The target is the putative HTH-type transcriptional regulator YdeP, from the Terrabacteria group.

Target sequence: MHKGDYQCQEPSCPTEVTVDVIGGKWKALILTFLLPGPRRFGEISRFLPHASKRMLTLQLRELEEDGVIHREIYKEVPPKVEYSLTPFGETLKPILLLMADWGEKYVGKKLKQLKQVESRTF

Starting binder sequence: MKRVFNIKVSDDYIGFSVEDGEFFAIKKHPDGSLEEIPITPENLESFDARVLLGVQIALSILVREGNPKAYELFKLALEVLKRKISQ

This is the structural model for those sequences.
């Protein structure tokens, strides 16, 4: 929704709304990393070494704007910044786990296909 | 060959390693010493969800490279992680 106004969408299915919120390369991975609890930016950055810090900042900002994560700044030197799932963001948990389950099965299927080709060369 | 993944998932678990098909979590003790704890099908339940997520990340890299030994452990670790997160 925040990337495309509701009036601009075609089709208007709820699945597309979910994809708009958690889609792209990094957002679903960020949310999965937050499932066990709050994380600092540095922890998220080390988890996603191929995403630039600027890109991660933009992705985290968009997730915050969508109300799925919370950014907390603690008064210390240097300031401690933590990200966590909001109560609404926690409702994404079963979706993220099902995505992980599907991805695991897909990779397993691909690996079986490679083993079958290698075995047939003898 | 030994391969190390610098994936800090908690205050005391700072990474993972693989050597000769054996997978390890790297734990940092309060005195600063490092311990490599084997990751096996038998001990997956002993790790908390944050460590298991790191296990998933490290193994997923090896799985994408086509490593079938990593896939077997990846599959089991995912099941344990799902149970721990669902509680």
């Amino acid at each position: 929704m925040h990337k495309g106004d509701y009036q601009c969408q075609e089709p208007s299915c709820p699945t597309e709304v979910t994809v708009d919120v958690i889609g792209g390369k990094w957002k679903a991975l960020i949310l999965t990393f937050l499932l066990p609890g709050p994380r600092r930016f540095g922890e998220i950055s080390r988890f996603l070494p191929h995403a630039s810090k600027r890109m991660l900042t933009l992705q985290l900002r968009e997730l915050e704007e969508d109300g799925v994560i919370h950014r907390e700044i603690y008064k210390e030197v240097p300031p401690k910044v933590e990200y966590s799932l909001t109560p609404f963001g926690e409702t994404l948990k079963p979706i993220l786990l099902l995505m992980a389950d599907w991805g695991e099965k897909y990779v397993g299927k691909k690996l079986k296909q490679l083993k079958q080709v290698e075995s047939r060369t003898f | 060959m030994k391969r190390v993944f610098n994936i800090k998932v908690s205050d005391d678990y700072i990474g993972f390693s693989v050597e000769d098909g054996e997978f390890f979590a790297i734990k940092k003790h309060p005195d600063g010493s490092l311990e490599e704890i084997p990751i096996t099908p038998e001990n997956l339940e002993s790790f908390d969800a944050r460590v298991l997520l790191g296990v998933q990340i490290a193994l997923s890299i090896l799985v994408r490279e086509g490593n079938p030994k990593a896939y077997e452990l990846f599959k089991l670790a995912l099941e344990v992680l799902k149970r721990k997160i669902s509680q």

All structures and binding outcomes described here are computational predictions, not measurements.

Q: What does K8P, a lysine-to-proline change in a binder loop, do to the starting design?

A: The candidate ranks about the same. The starting design has no reliably predicted position on the target. In the candidate, P8 rests against the target's R46, but with no advantage in rank, the starting design remains the parent sequence.

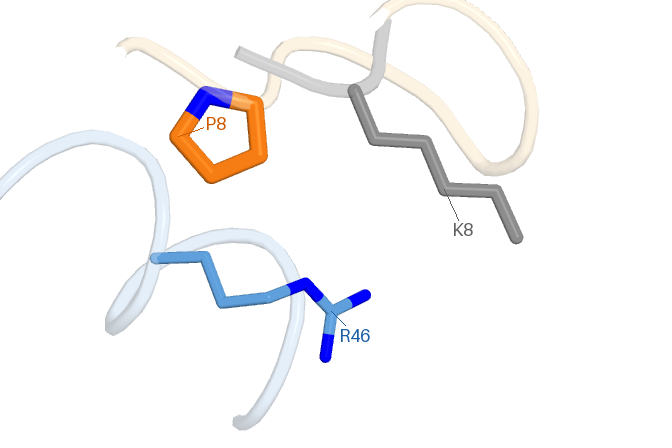
K8P beside target R46, with the old side chain in gray, the new one in orange and the target residue in blue. Throughout, dashed lines are the polar contacts of just the one model drawn; the text follows the consensus of the predictions, so the two can differ.

Q: How does L53W, in the binder's first helix, compare?

A: It ranks lower and is dropped. Tryptophan is much bulkier than leucine, but neither version can be placed on the target with confidence, so there are no contacts to explain the result.

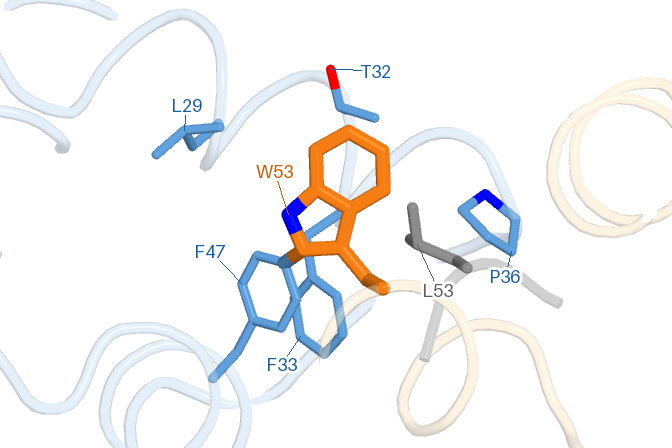
L53W with target residues L29, T32, F33, P36 and F47.

Q: What about Y71A, in the binder's second helix?

A: This change is predicted to impair binding. Alanine gives up tyrosine's ring and hydroxyl group, though with the binding mode uncertain before and after, the loss cannot be traced to a contact.

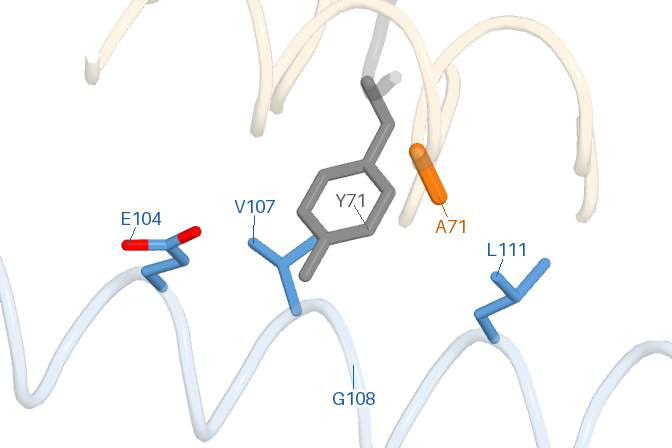
Y71A with target residues E104, V107, G108 and L111.

Q: How does L78F, further along that helix, fare?

A: It underperforms in silico. Phenylalanine keeps the position hydrophobic while changing its size and shape. Again, neither complex is dependable enough to show why that matters.

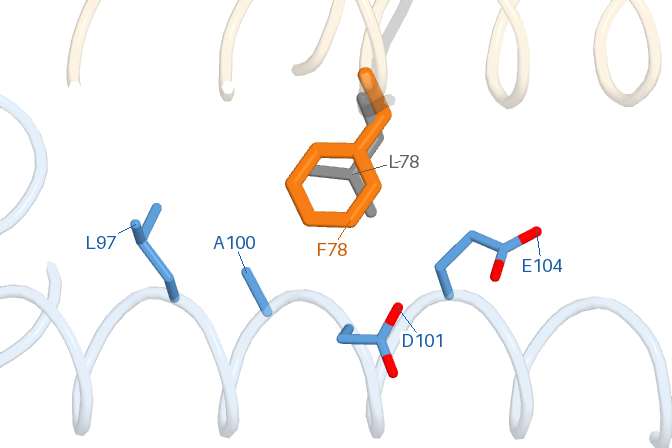
L78F with target residues L97, A100, D101 and E104.

Q: What happens when K8D reverses a charge in the binder's loop?

A: Predicted affinity is essentially unchanged, and the parent sequence stays. D8 lies against the target's R46 and forms a salt bridge with it, so a plausible charge pair does not necessarily raise a design's rank.

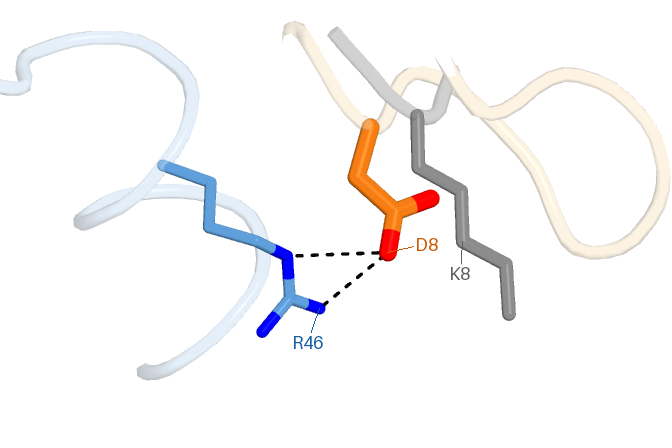
K8D beside target R46.

Q: What is the effect of P68E, in the binder's second helix?

A: The candidate ranks far higher and becomes the parent sequence. The binder now has a well-defined placement, with E68 against the target's L111 and K115. Proline lacks a backbone NH and restricts the chain's geometry, so removing it may help the helix settle. Glutamate may also suit the positive charge of the nearby lysine.

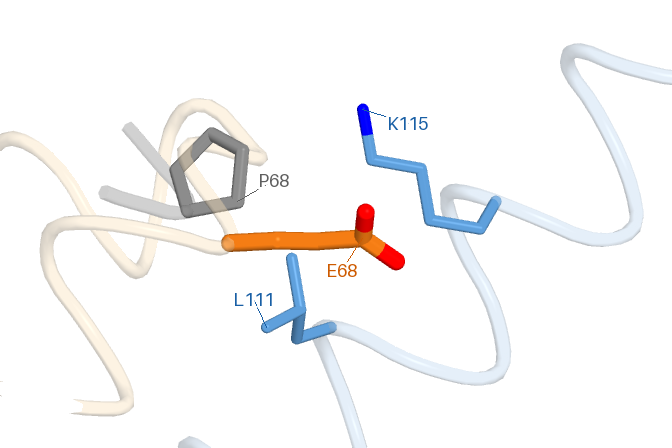
P68E with target residues L111 and K115.

Q: How does L81W, toward the far end of the same helix, perform?

A: It is predicted to improve binding and is carried forward. L81 makes no consistent contact, whereas W81 reaches the target's T32, L35 and L97. The large ring probably covers a mostly nonpolar patch that leucine cannot reach. Elsewhere, binder K82 gains contact with target L97, while binder L53 and I57 lose target P36 and F33, respectively.

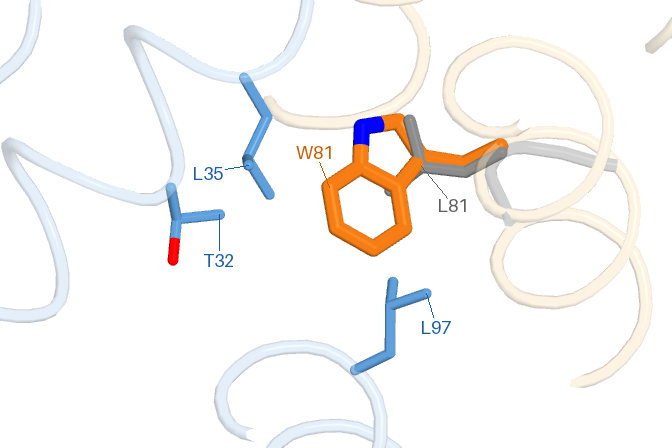
L81W with target residues T32, L35 and L97.

Q: Where does V63M, in the binder's first helix, rank?

A: Far lower, so valine stays. V63 touches both V107 and L111 on the target, while methionine keeps only V107. Binder E68 also loses L111, despite gaining a salt bridge to target K115. The short, branched valine seems to fit this hydrophobic surface better than a long, flexible chain.

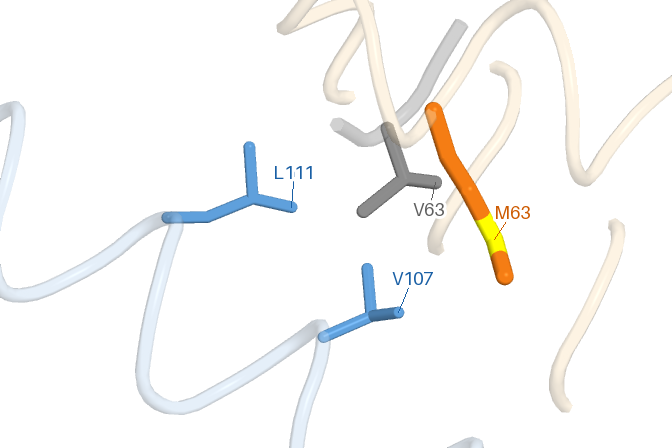
V63M with target residues V107 and L111.

Q: What if Y71H puts a different ring on the binder's second helix?

A: Predicted affinity is lower. Y71 hydrogen-bonds to the target's E104 and lies against E104, G108 and L111. Histidine preserves the hydrogen bond and the last two contacts but loses the close fit against E104, and binder V63 loses target L111. The hydrogen bond alone apparently does not replace the larger ring.

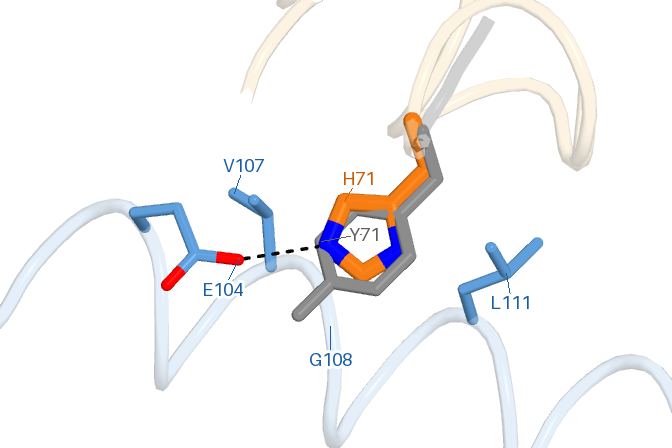
Y71H with target residues E104, V107, G108 and L111.

Q: What does R64L do in the binder's first helix?

A: This candidate outperforms the parent sequence in silico and replaces it. Arginine only grazes the target's V107 and L114, while leucine settles against V107 and K110. Binder Y71 also picks up V107. Leucine plausibly suits both the valine and the lysine's hydrocarbon stem, and it removes a positive charge near K110.

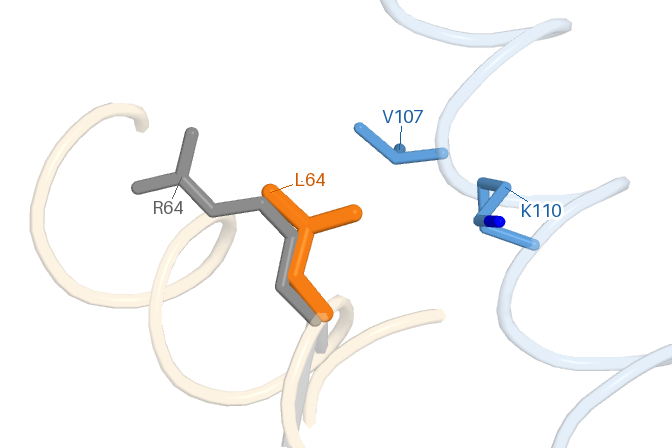
R64L with target residues V107 and K110.

Q: How does the design respond to I7A, in a binder loop?

A: Predicted affinity is much lower. I7 sits against the target's F47, and alanine has no lasting contact with the target. Losing that hydrophobic pairing is the likely cost, so even a loop residue can matter.

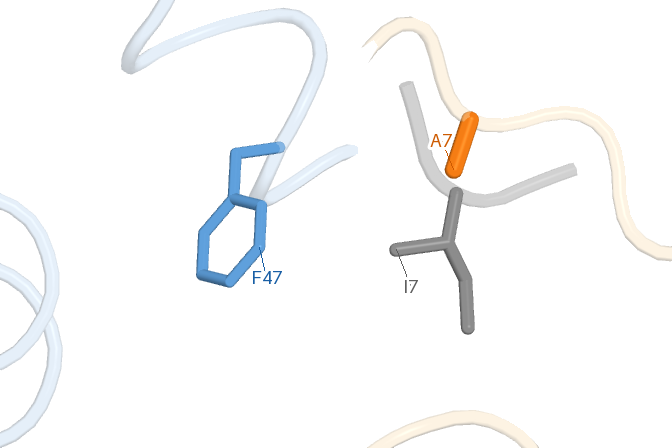
I7A beside target F47.

Q: And K82Y, in the binder's second helix?

A: It is predicted to diminish binding sharply. K82 touches the target's L97 and forms a salt bridge with D101, but with tyrosine the whole binder's placement becomes uncertain. A neutral ring cannot supply that charge pair, which may explain the drop.

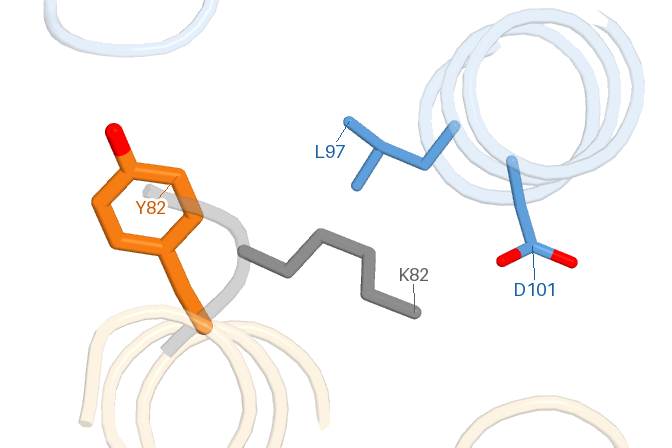
K82Y with target residues L97 and D101.

Q: What comes of S86L, near the binder's C-terminus?

A: The change is predicted to boost binding and joins the parent sequence. Serine only brushes the target's K93 and L97, whereas leucine makes a fuller contact with L97. Binder I85 gains target P36 and K93, and binder K82 shifts its packing from target L97 to D101. The added hydrophobic bulk may help seat this end of the helix.

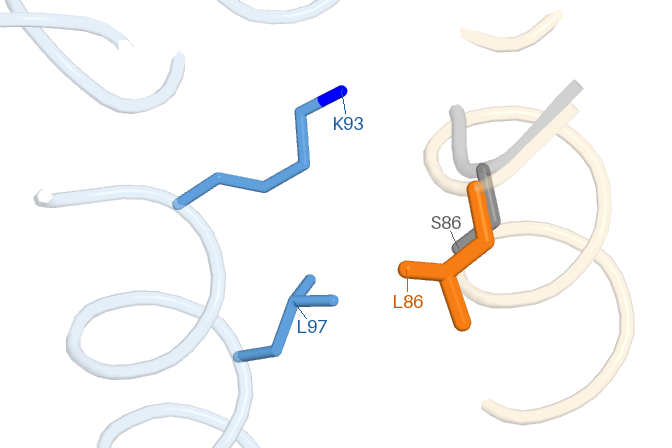
S86L with target residues K93 and L97.

Q: How does Y71K, a lysine in the binder's second helix, compare?

A: It ranks far lower. Of tyrosine's target contacts, lysine retains only L111, giving up G108 and E104 along with the hydrogen bond. Although its charge complements E104, no salt bridge appears. Together with the alanine and histidine results, this suggests that tyrosine's size and shape matter.

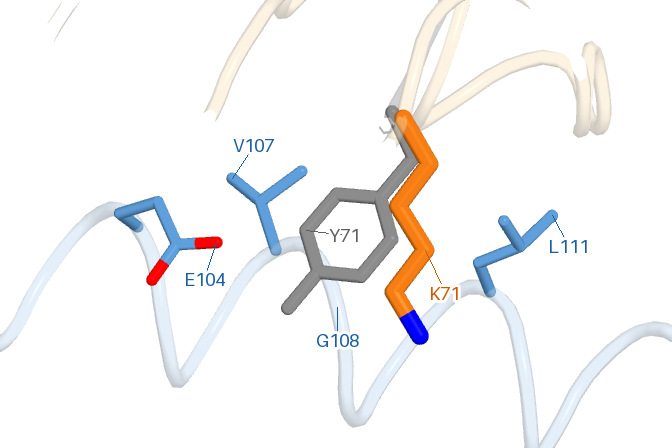
Y71K with target residues E104, V107, G108 and L111.

Q: What happens if W81L restores the starting residue in that helix?

A: The candidate underperforms by a wide margin in silico, and tryptophan stays. Leucine loses the target's T32, L35 and L97. Binder I7 also parts from target F47 and binder I85 from target P36, though binder L53 regains P36. Comparisons in both directions thus point to W81 as an anchor.

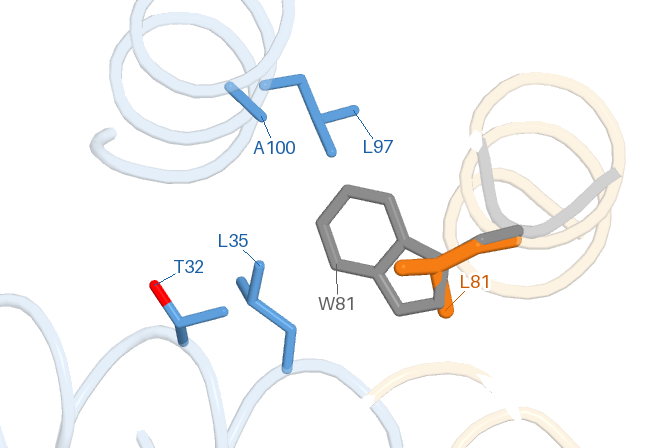
W81L with target residues T32, L35, L97 and A100.

Q: What does F74D do in the middle of the binder's second helix?

A: It is predicted to impair binding severely. F74 lies across the target's E104 and V107, while the aspartate candidate has no trustworthy binding mode. The change removes a broad nonpolar surface and would put a negative charge near E104, and either could contribute.

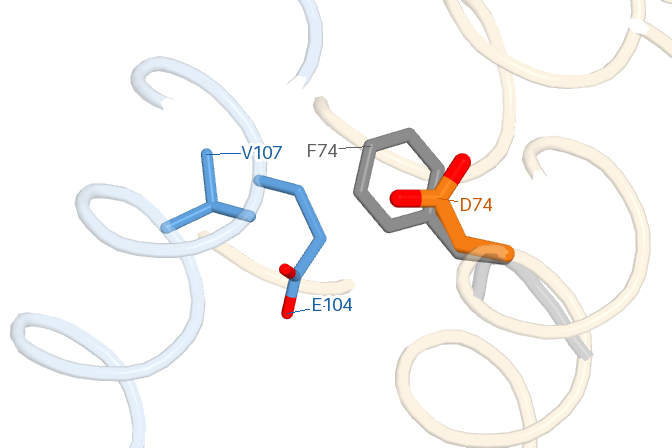
F74D laid onto the parent sequence's pose, with target residues E104 and V107.

Q: How about K75N, at the neighboring binder position?

A: This ranks much lower. Lysine extends along the target's E104, which the shorter asparagine hardly reaches. Both length and positive charge may count, although K75 makes no salt bridge in the model.

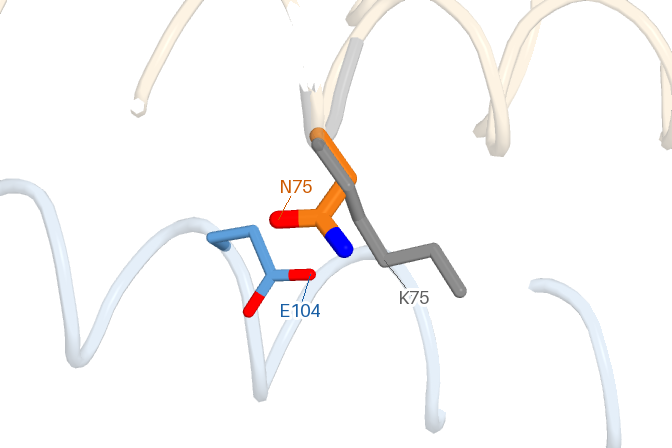
K75N beside target E104.

Q: What if F74R puts a positive charge on the same helix?

A: Predicted affinity is far lower. Phenylalanine's contacts with target E104 and V107 give way to an unreliable placement, even though arginine could in principle pair with E104. Since both charges fare poorly, the position probably needs its nonpolar ring.

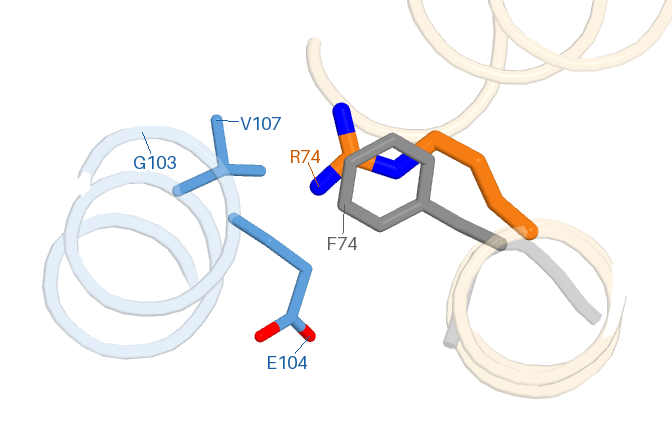
F74R with target residues G103, E104 and V107.

Q: How does A49R, in the binder's first helix, fare?

A: It is predicted to diminish binding greatly. Arginine keeps alanine's contact with the target's P36 and adds a hydrogen bond to that residue's backbone. However, binder K8 now sits near the like-charged target R46, and binder L64 loses target K110. The larger side chain may shift the binder at a cost that outweighs the new bond.

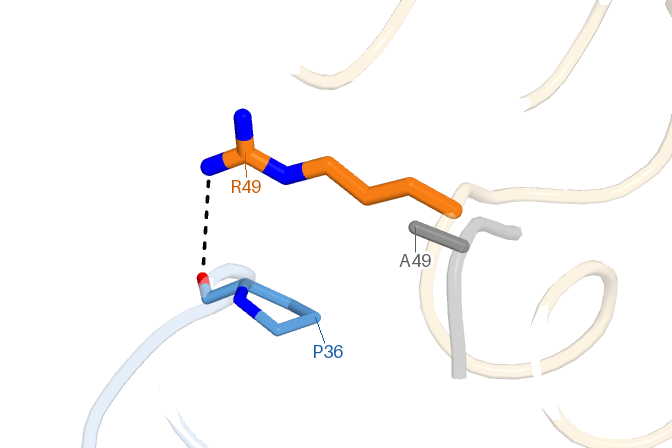
A49R beside target P36.

The best design overall carries R64L+P68E+L81W+S86L. It ranks far higher than the starting design and has a confidently predicted interface.

Final binder sequence: MKRVFNIKVSDDYIGFSVEDGEFFAIKKHPDGSLEEIPITPENLESFDARVLLGVQIALSILVLEGNEKAYELFKLALEVWKRKILQ

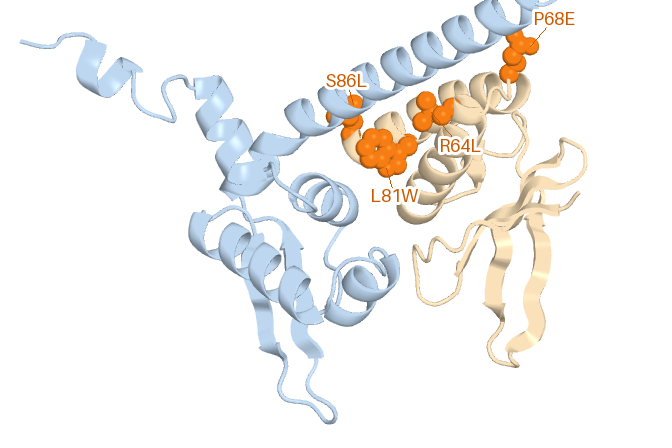
The whole final complex, with the target in pale blue, the binder in pale orange and the side chains that differ from the start as orange spheres.

For YdeP, the predictions favor a binder that covers two largely hydrophobic patches. The target's T32, L35 and L97 suit a large aromatic side chain at binder position 81, supported by I85 and L86. Around the target's V107 and L111, the preferred binder residues are a compact valine at 63, a leucine at 64, and glutamate over proline at 68.

Between those patches lie the target's acidic D101 and E104. Here the predictions favor a binder with a tyrosine at 71 that both packs and hydrogen-bonds, a nonpolar ring at 74, and lysines at 75 and 82 that reach E104 and D101, respectively. In the binder's loop, position 7 appears to need a hydrophobic side chain long enough to meet the target's F47, while position 8 tolerates both changes tried in the starting design.

The predictions disfavor smaller side chains at binder positions 7, 71, 75 and 81, either charge at 74, lysine at 71 and tyrosine at 82. They also disfavor the bulkier residues tried at 49, 53, 63 and 78, though 53 and 78 are tested only while the binder's placement is uncertain. Added hydrophobic surface is predicted to help where the existing side chain makes little or no contact, as at 64, 81 and 86.